Nanobody substitutions against ribosomal protein uL29

The target is large ribosomal subunit protein uL29 from Acidobacteriota: MAKKNIAKLRNMSPEALQKEELGLREEIWKLRIQLTTGQLQDPQKVRRVRQDLARVLTIRREVEMQAARTSES

The starting nanobody, numbered sequentially along its chain: EVQLVESGGGLVQPGGSLRLSCAASGYVFGIYMNGWYRQAPGKGREFVAAIFRSGSTLYADSVKGRFTISRDNSKNTVYLQMNSLRAEDTAVYYCAAMDLEDFGLSYWGQGTQVTVSS

Predicted complex (target, then binder):
Amino acid sequence: MAKKNIAKLRNMSPEALQKEELGLREEIWKLRIQLTTGQLQDPQKVRRVRQDLARVLTIRREVEMQAARTSES
Amino acid sequence: EVQLVESGGGLVQPGGSLRLSCAASGYVFGIYMNGWYRQAPGKGREFVAAIFRSGSTLYADSVKGRFTISRDNSKNTVYLQMNSLRAEDTAVYYCAAMDLEDFGLSYWGQGTQVTVSS
């Protein structure tokens, strides 16, 4: 897993993080269809993309919380 | 509220063609992933085709080469062109939309009947 992606994600706007999340959710849907229809050549890719999504969700929450606290100061 | 309305179903002979339409309302185009599923009597709902935000497509093996999914974002309409129809294609066809901005909420139409019979 690329630690550099975490630092980059933390510097992204909440809107940019939401777009990243949407792309990963679409990829997971595509991979699930490919898996259930027997078309997926690399079944491990579902796990990797899920891990990427989990990282984005965690960072999105952190950035949103920090942005809300900063705007109140 | 998102609404999906399928149309274009009907009775057709084997080897014939039909074009299904799915008119969507209540959302802004370009933020949904779309697909078609079908359900024959006494069976579970099965995947037919999907079109992704990139425009790439995915088909069930049973329909590949015969069916084509497409989307017209200016009309908020998804199509399924069905060629070389077989008796096994007889089913209720459902349009689906996945809302990718609100954590993938899925919407389904009421379905349109396709009957392939000689």

All structures and outcomes here are computed predictions, with no binding measured.

Q: In round 1, what happens to binding when the binder carries M to A at position 98 and L to I at position 100?

A: Predicted binding stays about level, so the starting design remains the reference, the design to beat. In a shifted pose, A98 only grazes target W29, where methionine packed. I100 keeps target L22 and trades E26 contact for a backbone hydrogen bond to R25. Gains and losses may cancel.

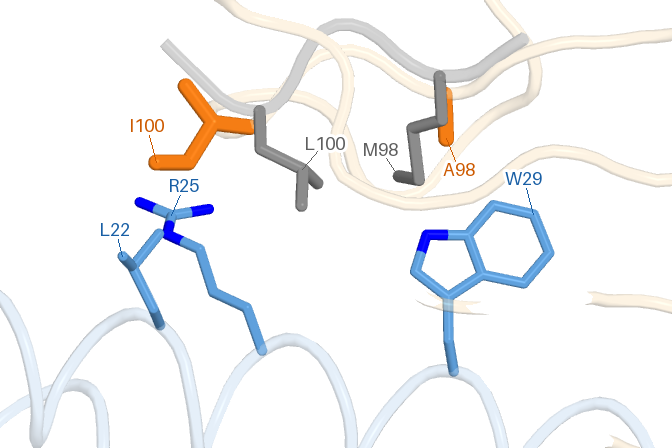
Substitutions A98 and I100 (orange, old side chains gray) with target L22, R25 and W29 (blue). Dashes in these pictures mark polar contacts in a single prediction; the description keeps to bonds found in a majority of the models.

Q: Round 2 introduces F to Q at position 52, M to T at 98 and L to K at 100. What happens to binding?

A: Predicted binding decreases, and the binder cannot be placed reliably. Hydrophobic side chains that covered target L22, E26, W29 and K30 all turn polar, which may weaken packing.

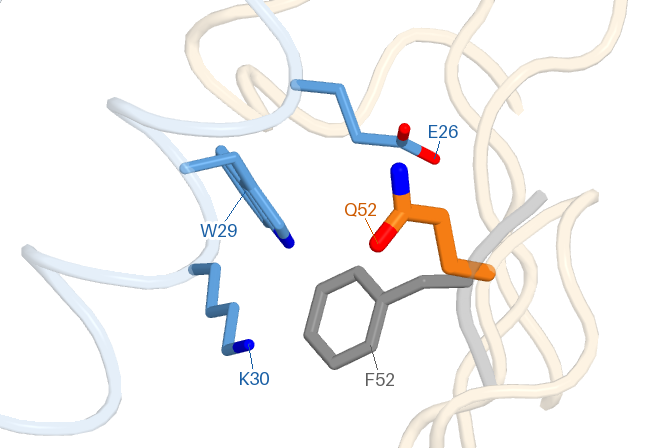
Substitution Q52 with target E26, W29 and K30.

Q: Would round 3's R to S at position 53, S to K at 56 and E to G at 101 loosen the binder's hold?

A: Yes, the predicted hold loosens, leaving the pose uncertain. Serine cannot keep arginine's salt bridge to target E26, glycine removes a side chain beside target L22, and lysine may repel target K30.

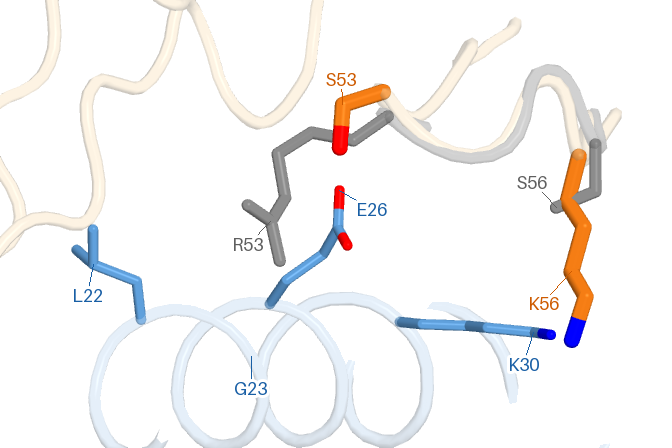
Substitutions S53 and K56 with target L22, E26 and K30.

Q: In round 4, how does binding respond to S to R at position 56, L to E at 58 and E to V at 101?

A: It is predicted to deteriorate, with no dependable pose. Plausibly, glutamate is a poor replacement for leucine against target I33 and Q34, and arginine sits badly near the target's positive K30.

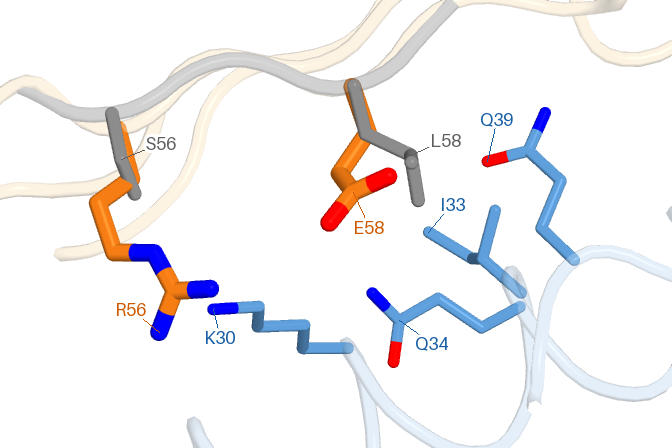
Substitutions R56 and E58 with target K30, I33 and Q34.

Q: Round 5 brings M to Y at position 33, F to E at 52 and R to K at 53. What happens?

A: Computed binding decreases, and the new contacts are unclear. All three original residues touched target E26, and a glutamate replacing the phenyl ring could repel that acid.

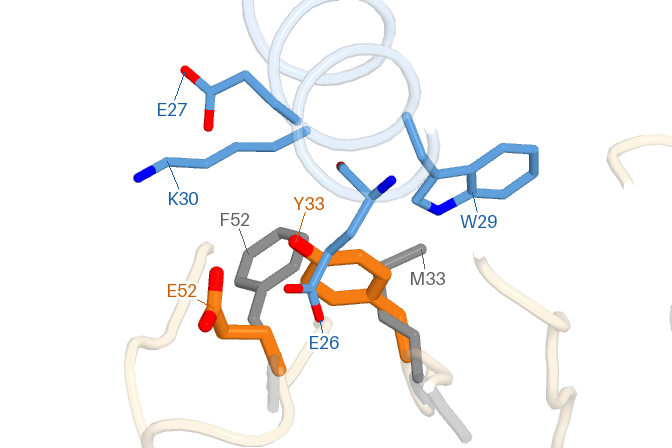
Substitutions Y33 and E52 with target E26, W29 and K30.

Q: Would round 6's F to L at position 52, L to A at 58 and L to D at 100 loosen the hold?

A: Yes, the modelled hold loosens, without a settled pose. Smaller side chains at 52 and 58 probably cover less of the target helix, while aspartate brings charge toward the target's hydrophobic L22.

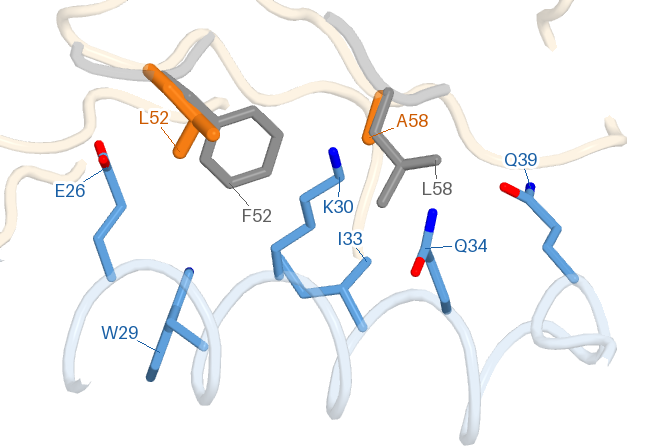
Substitutions L52 and A58 with target E26, K30 and I33.

Q: In round 7, what happens with M to Y at position 33 and F to K at position 52?

A: Predicted binding deteriorates, and no clear arrangement emerges. Lysine may repel target K30, on which phenylalanine rested, or tyrosine may crowd methionine's place by target E26 and W29.

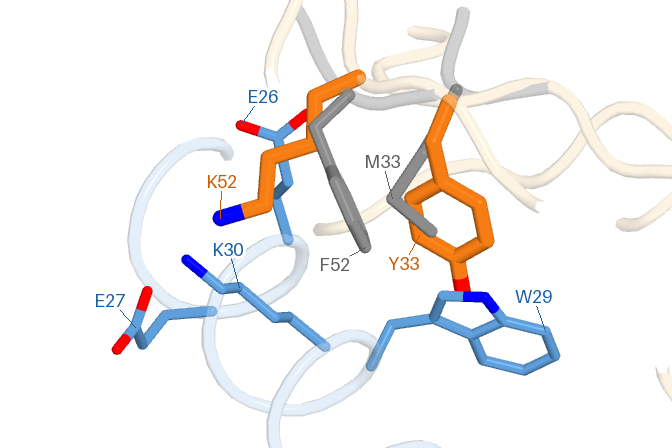
Substitutions Y33 and K52 with target E26, W29 and K30.

Q: Round 8 introduces F to L at position 52, L to Y at 58 and E to I at 101. How does binding change?

A: Predicted binding decreases, with no trustworthy contacts to explain it. No charge is added, so shape may matter: leucine lacks the flat ring that met target E26 and K30, and tyrosine adds bulk by target I33.

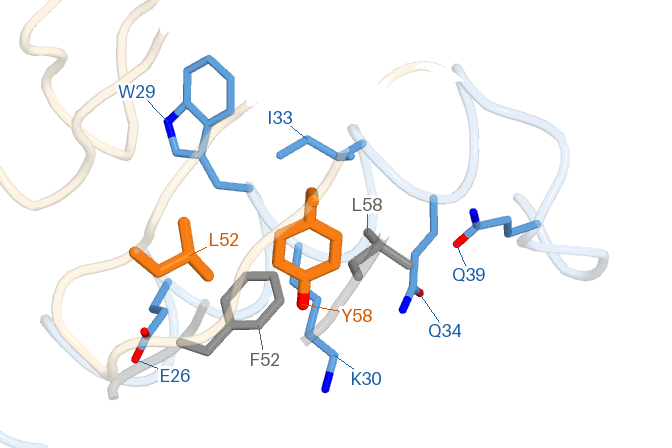
Substitutions L52 and Y58 with target E26, K30 and I33.

Q: Would round 9's L to Y at position 100, E to V at 101 and F to G at 103 loosen the hold?

A: No, the predicted hold is about unchanged. Positions 100 and 101 let go of target L22, and 103 stays unengaged. New contacts may compensate: binder Y32, F47 and S54 reach target W29, T37 and E26, respectively.

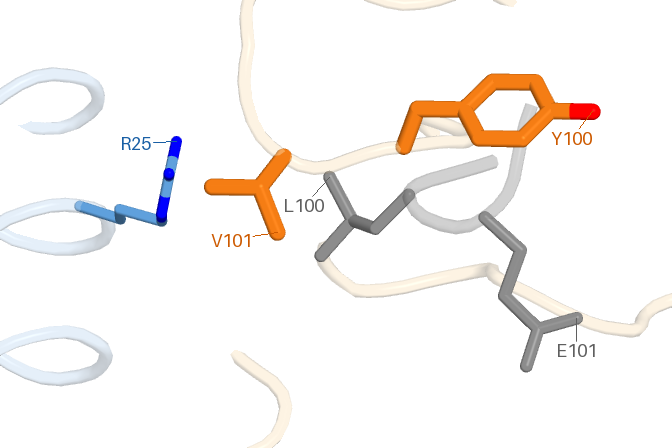
Substitutions Y100 and V101 with target R25.

Q: In round 10, what happens with Y to L at position 32 and L to I at position 100?

A: Predicted binding improves, and this variant becomes the reference. Where tyrosine made no lasting contact, L32 lies against target R25, E26 and W29, while I100 keeps target L22. The pose shifts: binder S54 and S56 form hydrogen bonds to target E26 and K30, and binder M33 loses its packing. Since I100 also appeared in round 1 without a gain, L32 is the likelier contributor, though neither is tested alone.

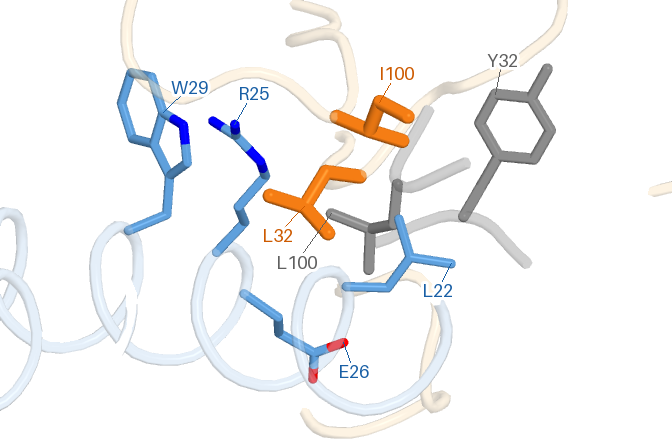
Substitutions L32 and I100 with target L22, R25, E26 and W29.

Q: Round 11 brings R to L at position 53 and Y to N at position 59. What happens to binding?

A: Computed binding decreases. Position 59 loses its backbone hydrogen bond to target Q39, perhaps because tyrosine held that backbone in place. Position 53 loses already faint contacts, and binder L32 slips off target E26.

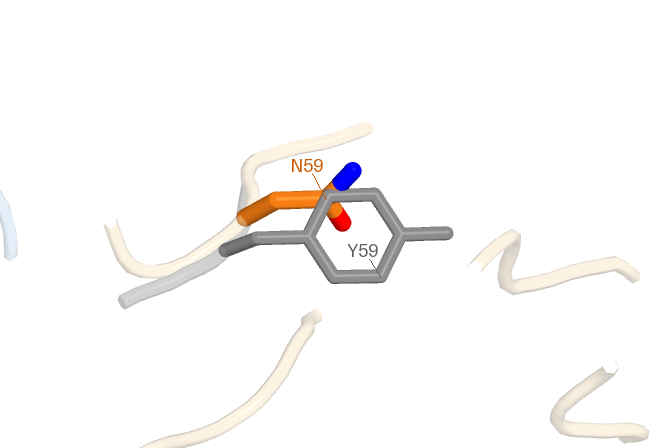
Substitution N59, with no target residue close enough to show.

Q: Would round 12's S to R at position 54, L to H at 58 and D to L at 102 loosen the hold?

A: Yes, the predicted hold loosens. R54 swaps serine's hydrogen bonds to target E26 for a salt bridge, and L102 makes no stable contact. As the pose shifts, H58 leaves target I33 and Q34 for E26, W29 and K30, and binder F52 loses target K30. The new contacts apparently do not repay those lost.

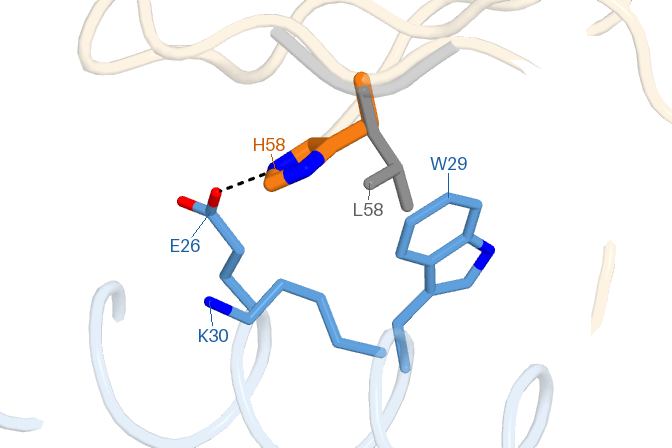
Substitution H58 with target E26, W29 and K30.

Q: In round 13, what happens with L to R at position 32 and F to L at position 52?

A: Predicted binding deteriorates sharply, and the placement becomes unreliable. Both original residues pressed against target E26 and W29. Arginine may repel target R25, while leucine offers less surface than the ring.

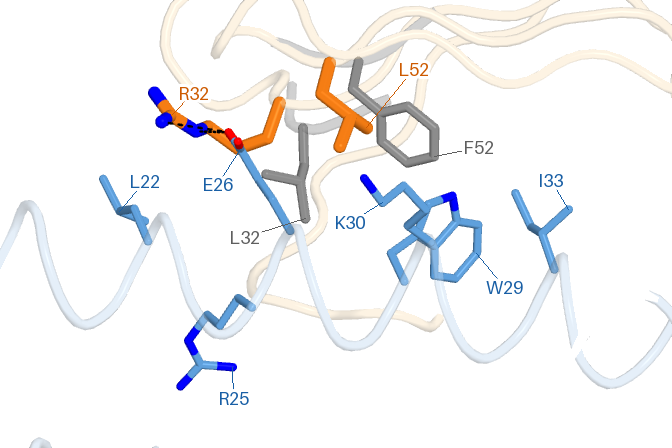
Substitutions R32 and L52 with target R25, E26 and W29.

Q: Round 14 introduces F to D at position 52, S to K at 56 and I to Y at 100. What follows?

A: Modelled binding decreases greatly, with no convincing pose. Aspartate replaces ring packing with a like charge near target E26, and lysine replaces a hydrogen bond with a like charge near target K30. Tyrosine may also fit target L22 poorly.

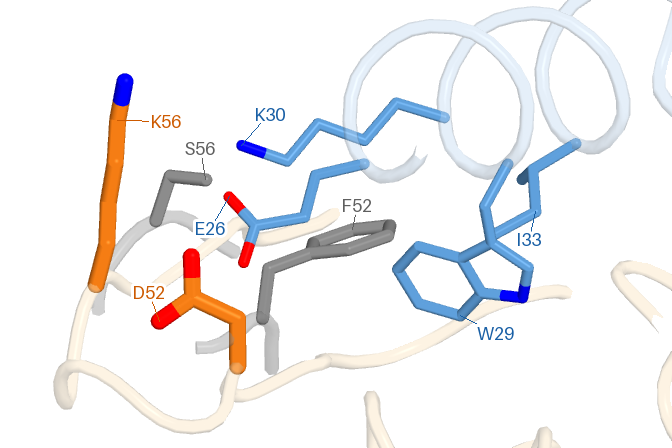
Substitutions D52 and K56 with target E26, W29 and K30.

Q: Would round 15's L to I at position 32 and L to W at position 58 loosen the hold?

A: Yes, the predicted hold is far looser, and its geometry is uncertain. Both sites stay hydrophobic, suggesting a problem of shape. Isoleucine branches nearer the backbone than the leucine that fitted target R25, E26 and W29, and tryptophan may crowd target I33 and Q34.

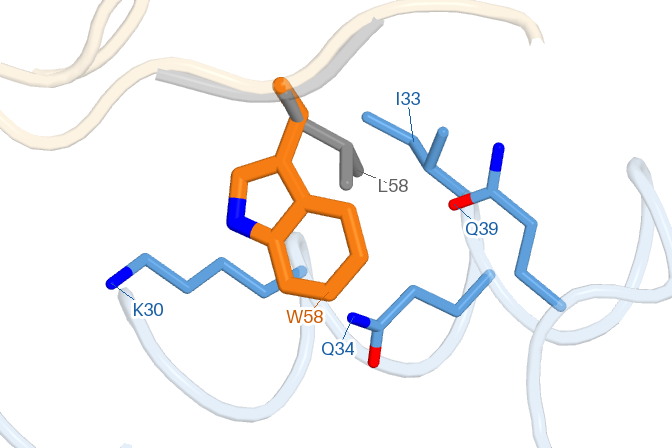
Substitution W58 with target K30, I33 and Q34.

Q: In round 16, what happens with M to L at position 33, F to D at 103 and G to R at 104?

A: Predicted binding improves, and all three join the reference. Methionine only brushed target I33, whereas L33 packs against target W29. D103 forms a salt bridge with target R32, which phenylalanine scarcely reached. Either gain could help, while position 104 remains out of steady contact.

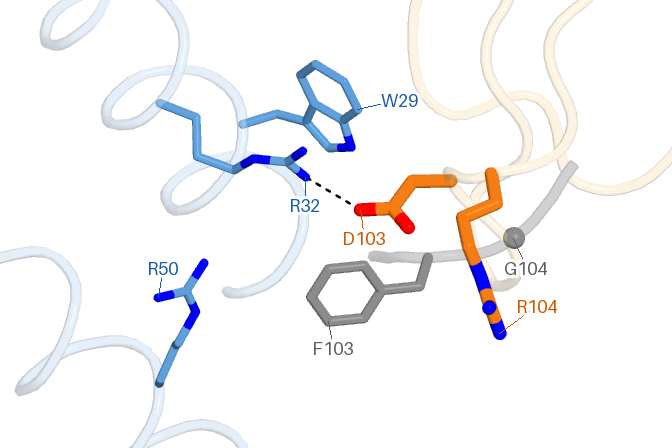
Substitutions D103 and R104 with target W29, R32 and R50.

Q: Round 17 brings N to T at position 34 and M to A at position 98. What happens to binding?

A: Predicted binding increases, and both are carried forward. Position 34 has no steady contact before or after, and A98 keeps methionine's packing against target W29. Binder D102 gains a backbone hydrogen bond to that tryptophan, perhaps because alanine leaves room, although binder D103 loses its salt bridge.

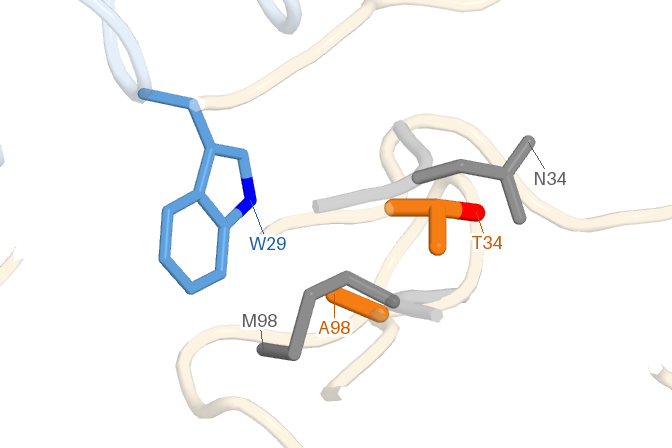
Substitutions T34 and A98 with target W29.

Q: Would round 18's F to S at position 29, R to S at 53 and R to E at 104 loosen the hold?

A: No, the computed hold is about unchanged, and the reference stands. Binder positions 29 and 53 have no lasting contact, and 104 merely skims target W29 with either charge, which may explain the tolerance.

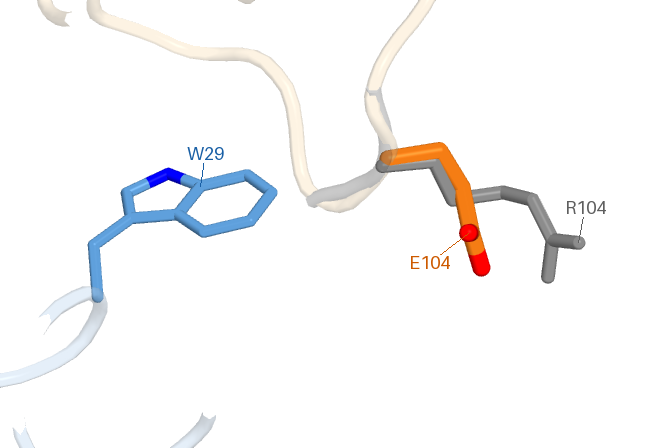
Substitution E104 with target W29.

Q: In round 19, what happens with F to S at position 29, D to R at 99 and R to T at 104?

A: Predicted binding improves, giving a new reference. The contacts explain little: binder positions 29 and 99 remain unengaged, and T104 grazes target W29 as arginine did. Binder S54 gains a backbone hydrogen bond to target E26, so the effect may be indirect.

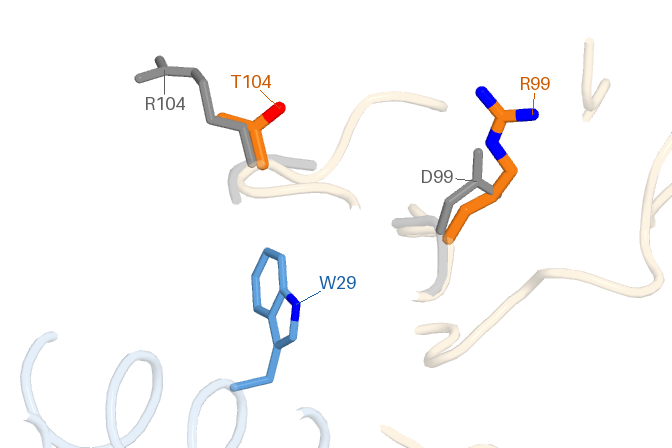
Substitutions R99 and T104 with target W29.

The best design overall combines rounds 10, 16, 17 and 19: EVQLVESGGGLVQPGGSLRLSCAASGYVSGILLTGWYRQAPGKGREFVAAIFRSGSTLYADSVKGRFTISRDNSKNTVYLQMNSLRAEDTAVYYCAAARIEDDTLSYWGQGTQVTVSS

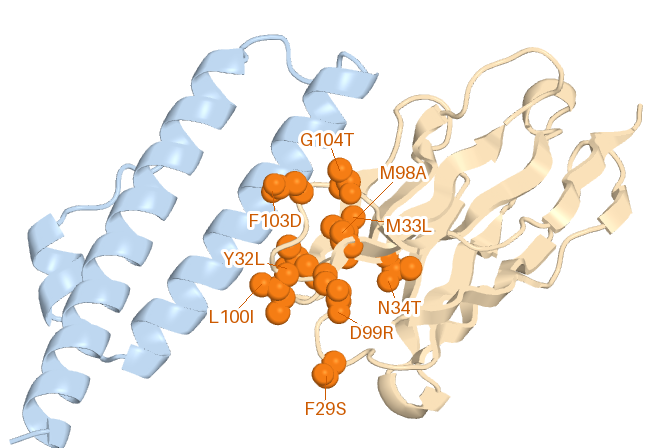
The final complex, with the target pale blue, the binder pale orange and substituted side chains as orange spheres.

This design is predicted to bind far better than the starting one, with moderate confidence in its interface. The predictions favor hydrophobic cover along the target helix: binder L32 on R25 and E26, F52 across E26, W29 and K30, L58 and F47 around I33, and I100 on L22. Around target W29 they favor the binder's aliphatic L33, A98 and L105. Hydrogen bonds complete the site, from the binder's small S54 and S56 to target E26 and K30, from Y59 and D61 to target Q39, and, through backbone atoms, from D102 and D103 to target W29 and R32.

The predictions disfavor replacing binder F52 or L58, putting arginine or isoleucine at 32, or placing long, positive side chains at 54 and 56. Every round changes several residues, so these preferences are inferred from combinations.